# Minibinder variants against 1,4-dihydroxy-6-naphthoate synthase

Our target is 1,4-dihydroxy-6-naphthoate synthase from Eubacteriales: MYDDLYCKVFVDTDMDYEKLFALLINCIDGKKEAVNYIITEWCDISVQKNKEYNVEQYLLDSTDFLYWKYYLDIEPHNIEESQYIKNIANLLSCLKGCCKGVIIACDFEDEVNGMM

We start from this 93-residue minibinder: NRYYPTKKERIAARAILAQIFLEVLEEPLPVDAETLYEYAEEFEVPPEDAEAVADIVEDYIRAYEDVDGGDGIRVIIYEEDGETVYEIEYVPQ

Structures and outcomes alike are computed, so each verdict comes from a prediction rather than an assay.

1. We begin with asparagine in place of the binder's Asp59, in helix 3. Judged against the starting design, this variant's predicted hold is far firmer. The aspartate touches and hydrogen-bonds to the target's Tyr71. Asparagine does too, but also meets the target's Asn50, pairs backbone to backbone with Lys49 and bonds to the backbone of Lys51. Next door, binder Tyr60 gains hydrogen bonds to target Asn36. A short, neutral hydrogen-bond donor probably suits this stretch of target backbone better than an acid. We carry the mutation forward.

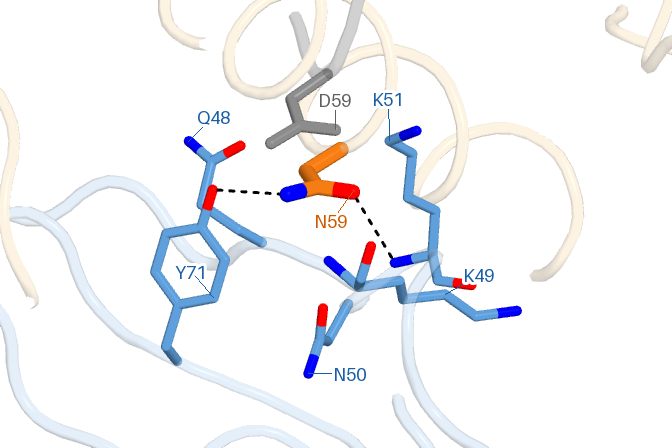
Asparagine in place of Asp59 near target Lys49, Lys51 and Tyr71, with the old side chain gray, the new one orange and target residues blue. Here and below, any dashes link polar atoms that lie close in one sampled model; the discussion ignores those that don't recur across predictions.

2. Next we evaluate glutamine in place of the binder's Asn59. This variant is predicted to bind more weakly than the best design so far. Glutamine still bonds to the target backbone at Lys49 and Lys51, but the backbone-to-backbone pairing goes, as do the bonds from binder Tyr60 to target Asn36. The amide group is the same, so the extra length is the likely problem.

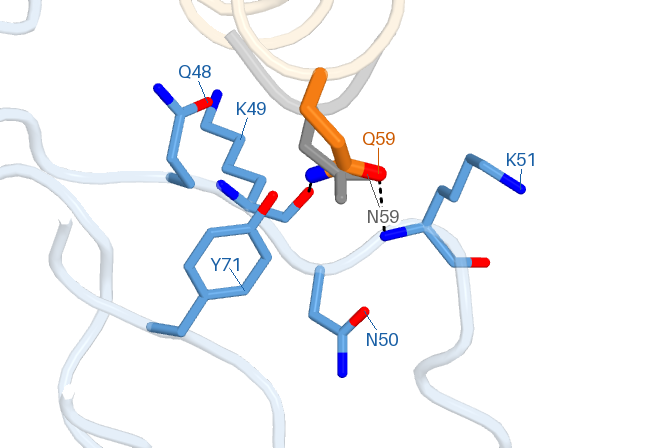
Glutamine in place of Asn59, with target Lys49, Asn50, Lys51 and Tyr71.

3. The binder with phenylalanine in place of Tyr64 is a weaker predicted hit than the best design so far. Either ring rests on the target's Val35, while binder Asn59 loses contact with target Asn50. The hydroxyl seems to matter, though the contacts don't show why.

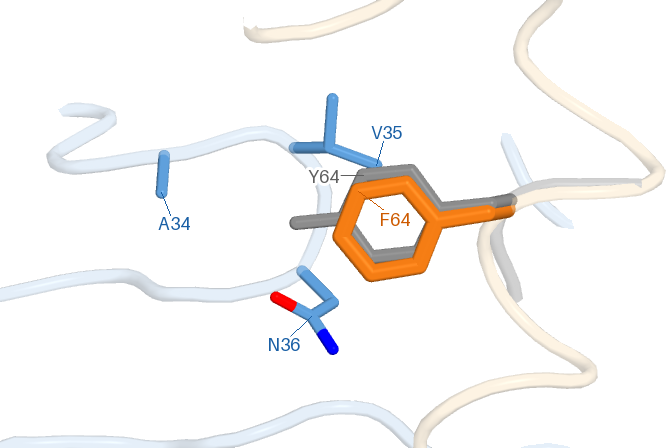
Phenylalanine in place of Tyr64, with target Ala34, Val35 and Asn36.

4. Now take two binder mutations, leucine in place of Asn59 and phenylalanine in place of Val67. Against the best design so far, the modelled hold is far looser, and the binder sits differently. Leucine, whose side chain cannot hydrogen-bond, trades the whole asparagine network for contact with the target's Tyr37. Phenylalanine keeps valine's target partners, Tyr17 and Val35, and adds Asn36 and Lys49. The lost network is a plausible cause, but we can't separate it from the added bulk.

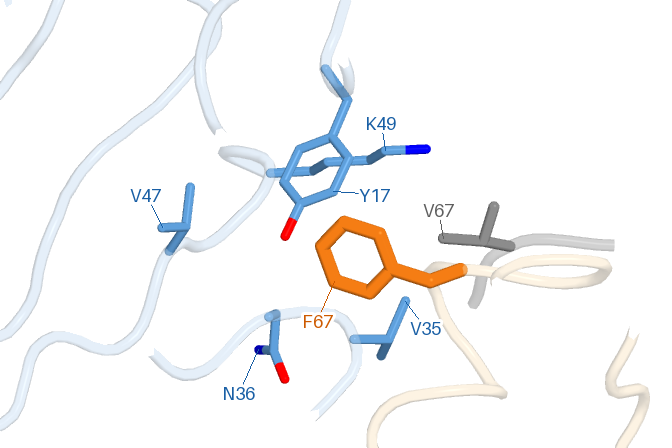
Phenylalanine in place of Val67 near target Tyr17, Val35, Asn36 and Lys49, with the old binder laid onto the new pose.

5. We evaluate tyrosine in place of Asp71, in a binder loop. Predicted binding is far weaker than for the best design so far. Both residues lie against the target's Ala34 and Val35, but only aspartate bonds to the Val35 backbone. Binder Asn59 also loses its pairing with target Lys49, so the loop's hydrogen bond may help position the neighbouring helix.

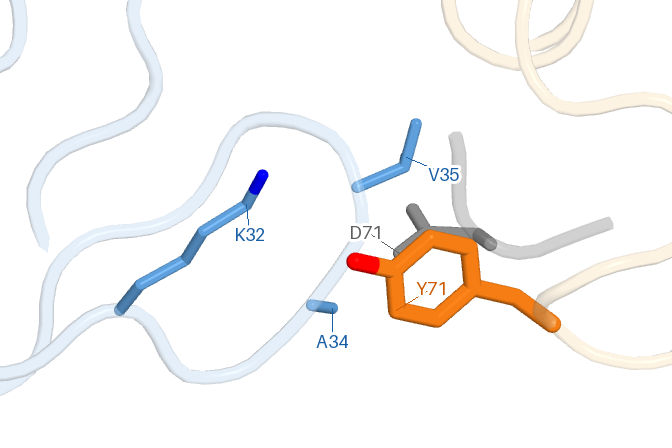
Tyrosine in place of the binder's Asp71, with target Lys32, Ala34 and Val35.

6. With arginine in place of Tyr60 and glycine in place of Glu65, the binder is a weaker computed hit than the best design so far. Tyrosine nestles against the target's Asn36 and Gln48, with hydrogen bonds to both, whereas arginine only grazes Tyr37 and Gln48. Glycine gives up a salt bridge to target Lys49 and may also loosen the helix. Either mutation could be responsible.

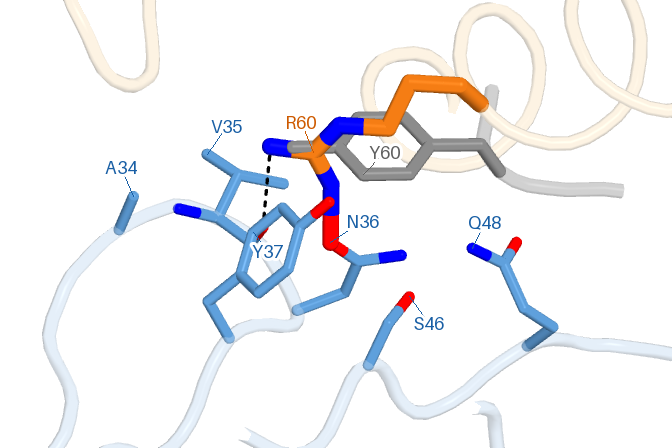
Arginine in place of Tyr60, with target Asn36, Tyr37, Ser46 and Gln48.

7. Here the binder gets valine in place of Ala52 and leucine in place of Ala63. Judged against the best design so far, its predicted hold is firmer. Position 52 makes no lasting target contact either way. At 63, alanine touches the target's Tyr17 and Asn36, and leucine reaches on to Val47, Lys49 and Tyr70. Binder Asn59 meanwhile exchanges target Tyr71 for Gln48. Leucine filling a largely hydrophobic patch is the natural explanation, though no variant isolates it. Both mutations go forward, joining Asn59.

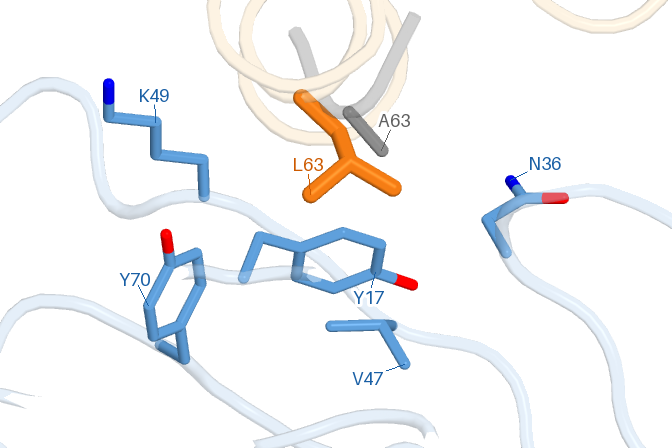
Leucine in place of Ala63, with target Tyr17, Asn36, Val47, Lys49 and Tyr70.

8. We test glutamine in place of the binder's Tyr64. This variant is expected to bind far more weakly than the best design so far. The ring leans on the target's Val35, which glutamine hardly reaches, and binder Asn59 loses target Gln48. A flexible, polar side chain is probably a poor cover for that hydrophobic valine.

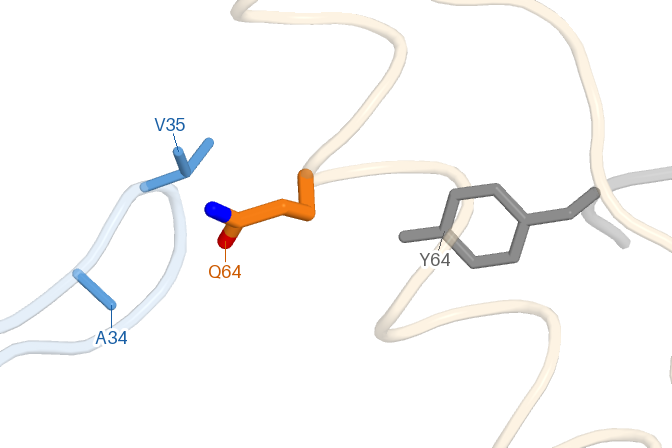
Glutamine in place of Tyr64 near target Ala34 and Val35, with the old binder laid onto the new pose.

9. The binder with tryptophan in place of Arg62 is a far weaker predicted hit than the best design so far. Arginine lies along the target's Lys51; tryptophan lies against Lys49 instead. Binder Asn59 rearranges its contacts, and binder Tyr3 loses its backbone hydrogen bond to target Lys8. The bulky ring may disturb how the whole binder sits.

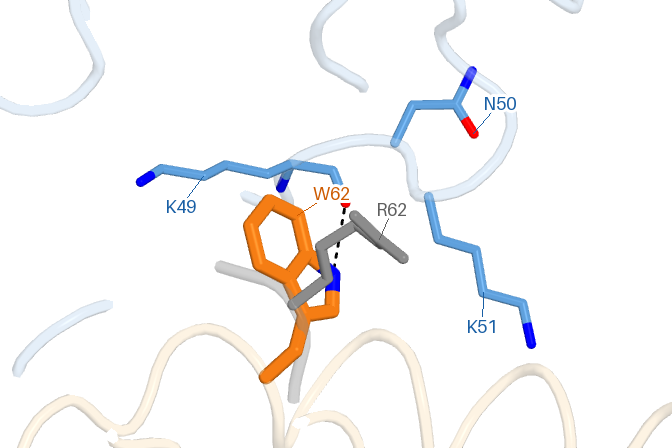
Tryptophan in place of Arg62, with target Lys49, Asn50 and Lys51.

10. Now the binder has glutamine in place of Arg62 and methionine in place of Val67. Compared with the best design so far, its computed hold is far looser. Arginine's contact with target Lys51 disappears, as do valine's with Tyr17 and Val35, and neither newcomer settles on the target. Binder Asn59 also loses its pairing with target Lys49. We can't apportion the damage between the two.

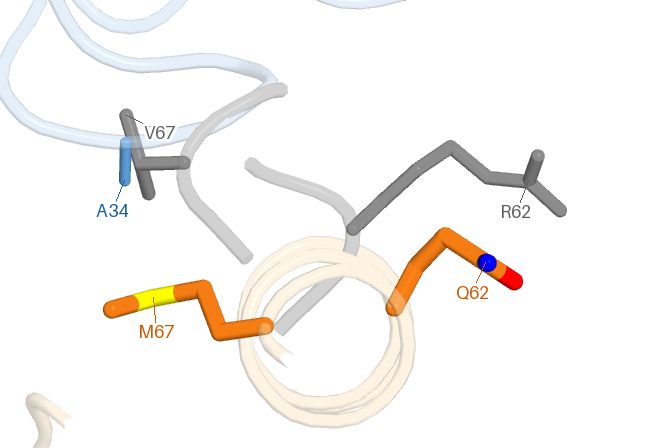
Methionine in place of Val67 and glutamine in place of Arg62, with target Ala34 and the old binder laid onto the new pose.

11. We evaluate glutamate in place of Lys7 together with histidine in place of Asn59. This binder is predicted to bind far more weakly than the best design so far. Position 7 only brushes the target's Asp4 either way, although glutamate brings a like charge near it. Histidine keeps the bond to the backbone of target Lys51 but loses the Lys49 pairing, and binder Leu63 slips off target Val47. That fits a preference for short side chains at 59, though the charge reversal may contribute.

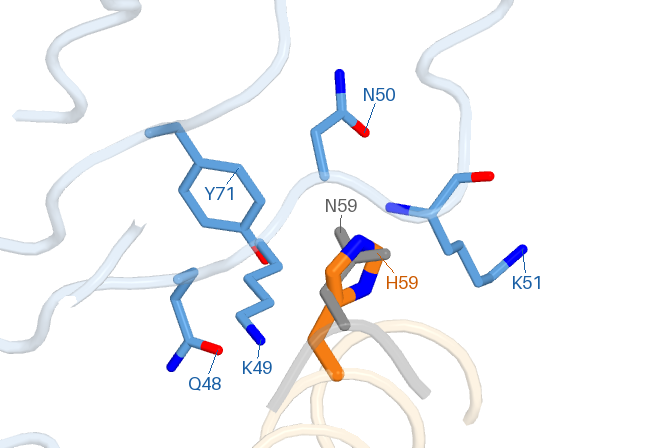
Histidine in place of Asn59, with target Gln48, Lys49, Asn50, Lys51 and Tyr71.

12. With asparagine in place of both Asp55 and Asp66, the binder is a far weaker modelled hit than the best design so far. Asp55 forms a salt bridge with the target's Lys51. Asp66 forms one with target Lys49, while touching Tyr17 and hydrogen-bonding to Tyr70. With the amides, only a faint touch on Lys51 survives. The shapes hardly change, so lost charge is the likely cause, at one site or both.

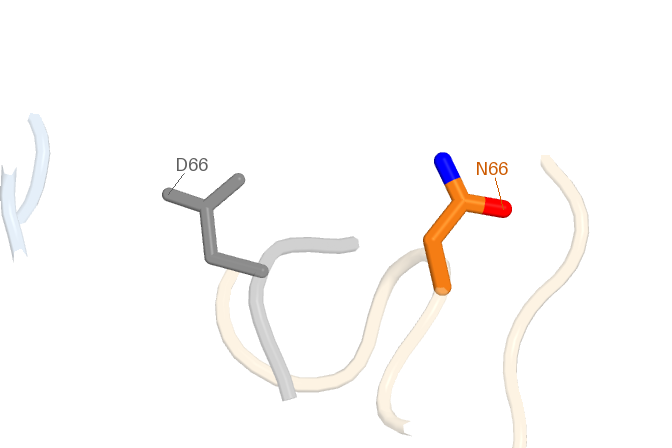
Asparagine in place of Asp66, with the old binder laid onto the new pose.

13. Consider serine in place of the binder's Asn59. Judged against the best design so far, its predicted hold is about as firm. Serine keeps the backbone pairing with target Lys49 and the bond to the Lys51 backbone. It loses the hydrogen bond to target Gln48 but still touches it, and reaches Tyr71. This supports the idea that a short, neutral, polar residue is enough. We stay with asparagine.

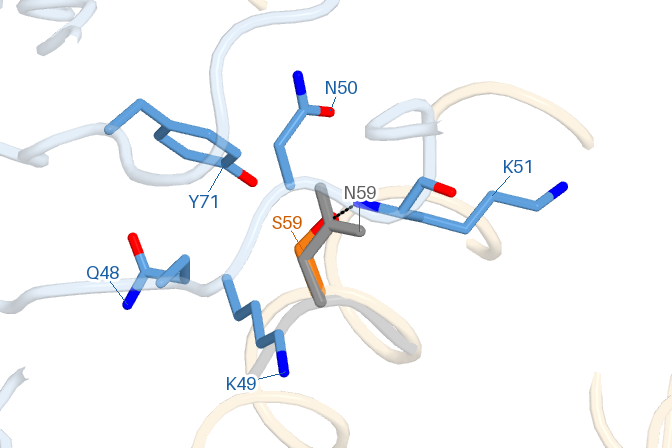
Serine in place of Asn59, with target Gln48, Lys49, Lys51 and Tyr71.

14. We try glutamate in place of Tyr3 with histidine in place of Leu63. This binder is expected to bind far more weakly than the best design so far. Tyr3 normally sits on the target's Phe10, Phe65 and Leu66, and Leu63 on the patch around Tyr17 and Val47. Both mutations make a hydrophobic contact residue more polar, which may explain the result, but the variant cannot be placed reliably enough to read new contacts.

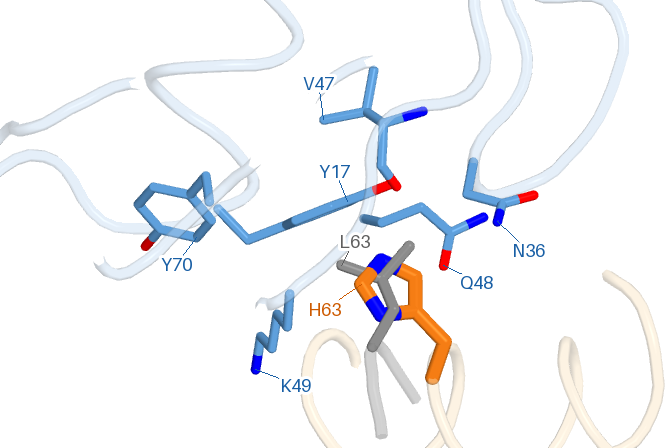
Histidine in place of Leu63, with target Tyr17, Asn36, Val47 and Tyr70.

15. The binder with isoleucine in place of Glu58 is predicted to be a comparable hit to the best design so far. Both side chains rest against the target's Lys51, while binder Asn59 swaps target Gln48 for Tyr71. The charge at 58 appears dispensable in this design, but with no clear gain we keep glutamate.

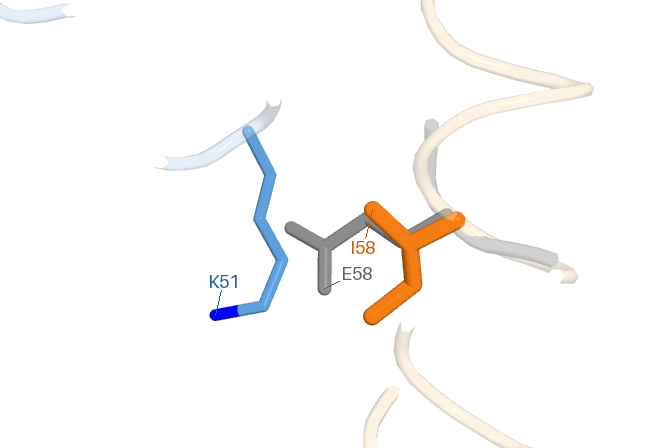
Isoleucine in place of Glu58, with target Lys51.

16. Now the binder takes aspartate in place of Tyr60 and glutamate in place of Asp66. Against the best design so far, its modelled hold is far looser, and the pose shifts. Tyrosine spans the target strand from Ser46 to Gln48 and bonds to Asp73; aspartate just skims Gln48, and Asp73 may repel it. Glutamate at 66 keeps the charge yet finds no stable partner. Length may matter there, or the shift may simply pull it away.

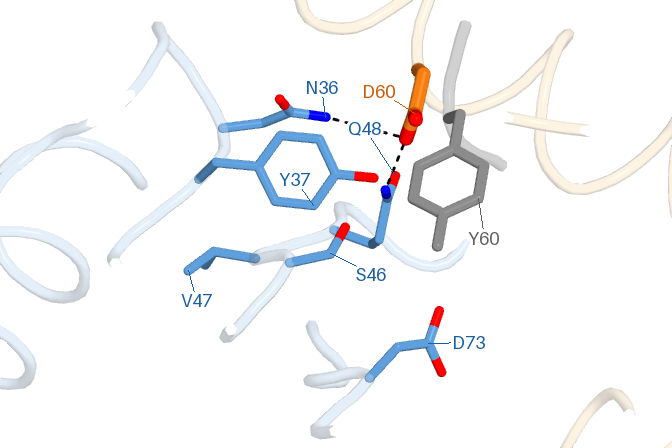
Aspartate in place of Tyr60, with target Ser46, Val47, Gln48 and Asp73.

17. We evaluate tyrosine in place of Asp55 and phenylalanine in place of Leu63. This binder's predicted binding is far weaker than that of the best design so far. No trustworthy pose emerges, so we can only reason from the old contacts. Tyrosine cannot keep the salt bridge to target Lys51, and phenylalanine may be too bulky for the space between target Tyr17, Val47 and Tyr70.

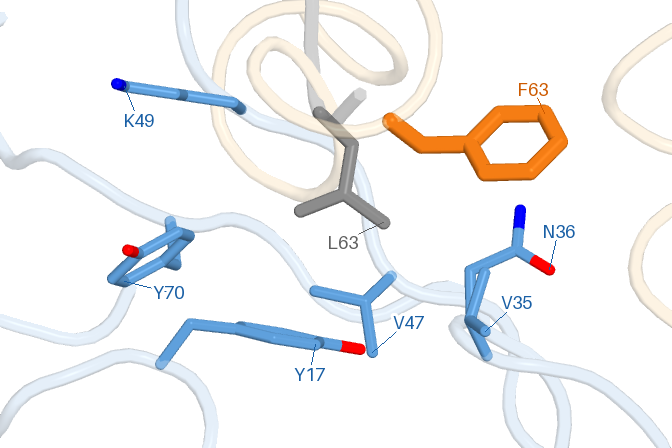
Phenylalanine in place of Leu63 near target Tyr17, Val47 and Tyr70, with the variant laid onto the earlier design's pose.

18. With tyrosine in place of Arg14 and isoleucine in place of Asp66, the binder is a far weaker computed hit than the best design so far. Arg14 only grazes the target's Asp73 and Glu75, though its charge may suit them. Isoleucine cannot reproduce the polar bonds from Asp66 to target Lys49 and Tyr70. Either loss could matter, and the variant's placement is too uncertain to say more.

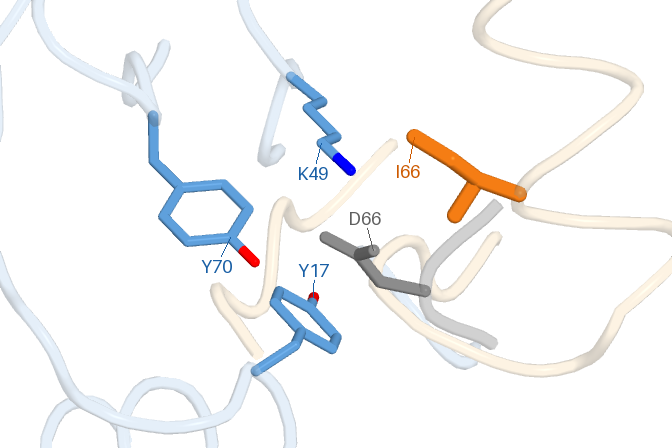
Isoleucine in place of Asp66 near target Tyr17, Lys49 and Tyr70, with the variant laid onto the earlier design's pose.

So the best design overall is variant 7, carrying Val52, Asn59 and Leu63, and predicted to bind far more strongly than the start: NRYYPTKKERIAARAILAQIFLEVLEEPLPVDAETLYEYAEEFEVPPEDAEVVADIVENYIRLYEDVDGGDGIRVIIYEEDGETVYEIEYVPQ

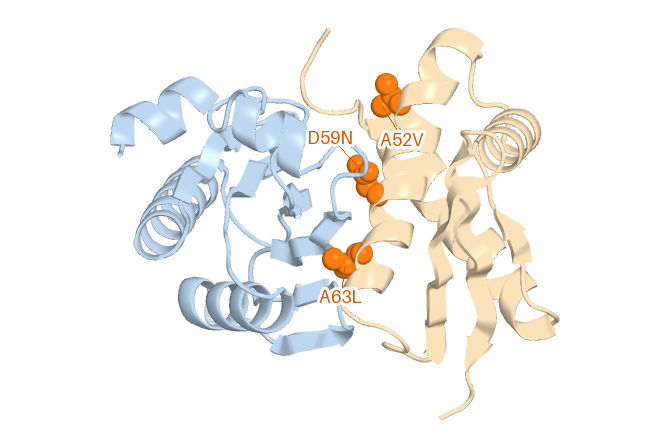
The whole final complex, with the target pale blue, the binder pale orange and side chains that differ from the start as orange spheres.

What does this target want from a binder? Along helix 3, the predictions favor a short, neutral, polar residue at 59, asparagine or serine, against the target backbone at Lys49 and Lys51. They favor tyrosine at binder position 64 and, in the following loop, aspartate at 71, both on target Val35. At binder position 62 they prefer arginine to tryptophan, while 58 accepts glutamate or isoleucine.

With less certainty, because the mutations come in pairs, they favor leucine at 63 in the hydrophobic patch, tyrosine at 60 along the target strand, valine at 67, and aspartates at 55 and 66 facing target Lys51 and Lys49. The binder's Tyr3, Tyr4, Pro5 and Arg10 supply a second patch of ring packing and salt bridges, which remains largely untested.

The predictions argue against an acid or a longer side chain at 59, against removing both lysine-facing aspartates, and against changes that strip hydrophobic cover from the target or crowd this helix with new aromatic rings.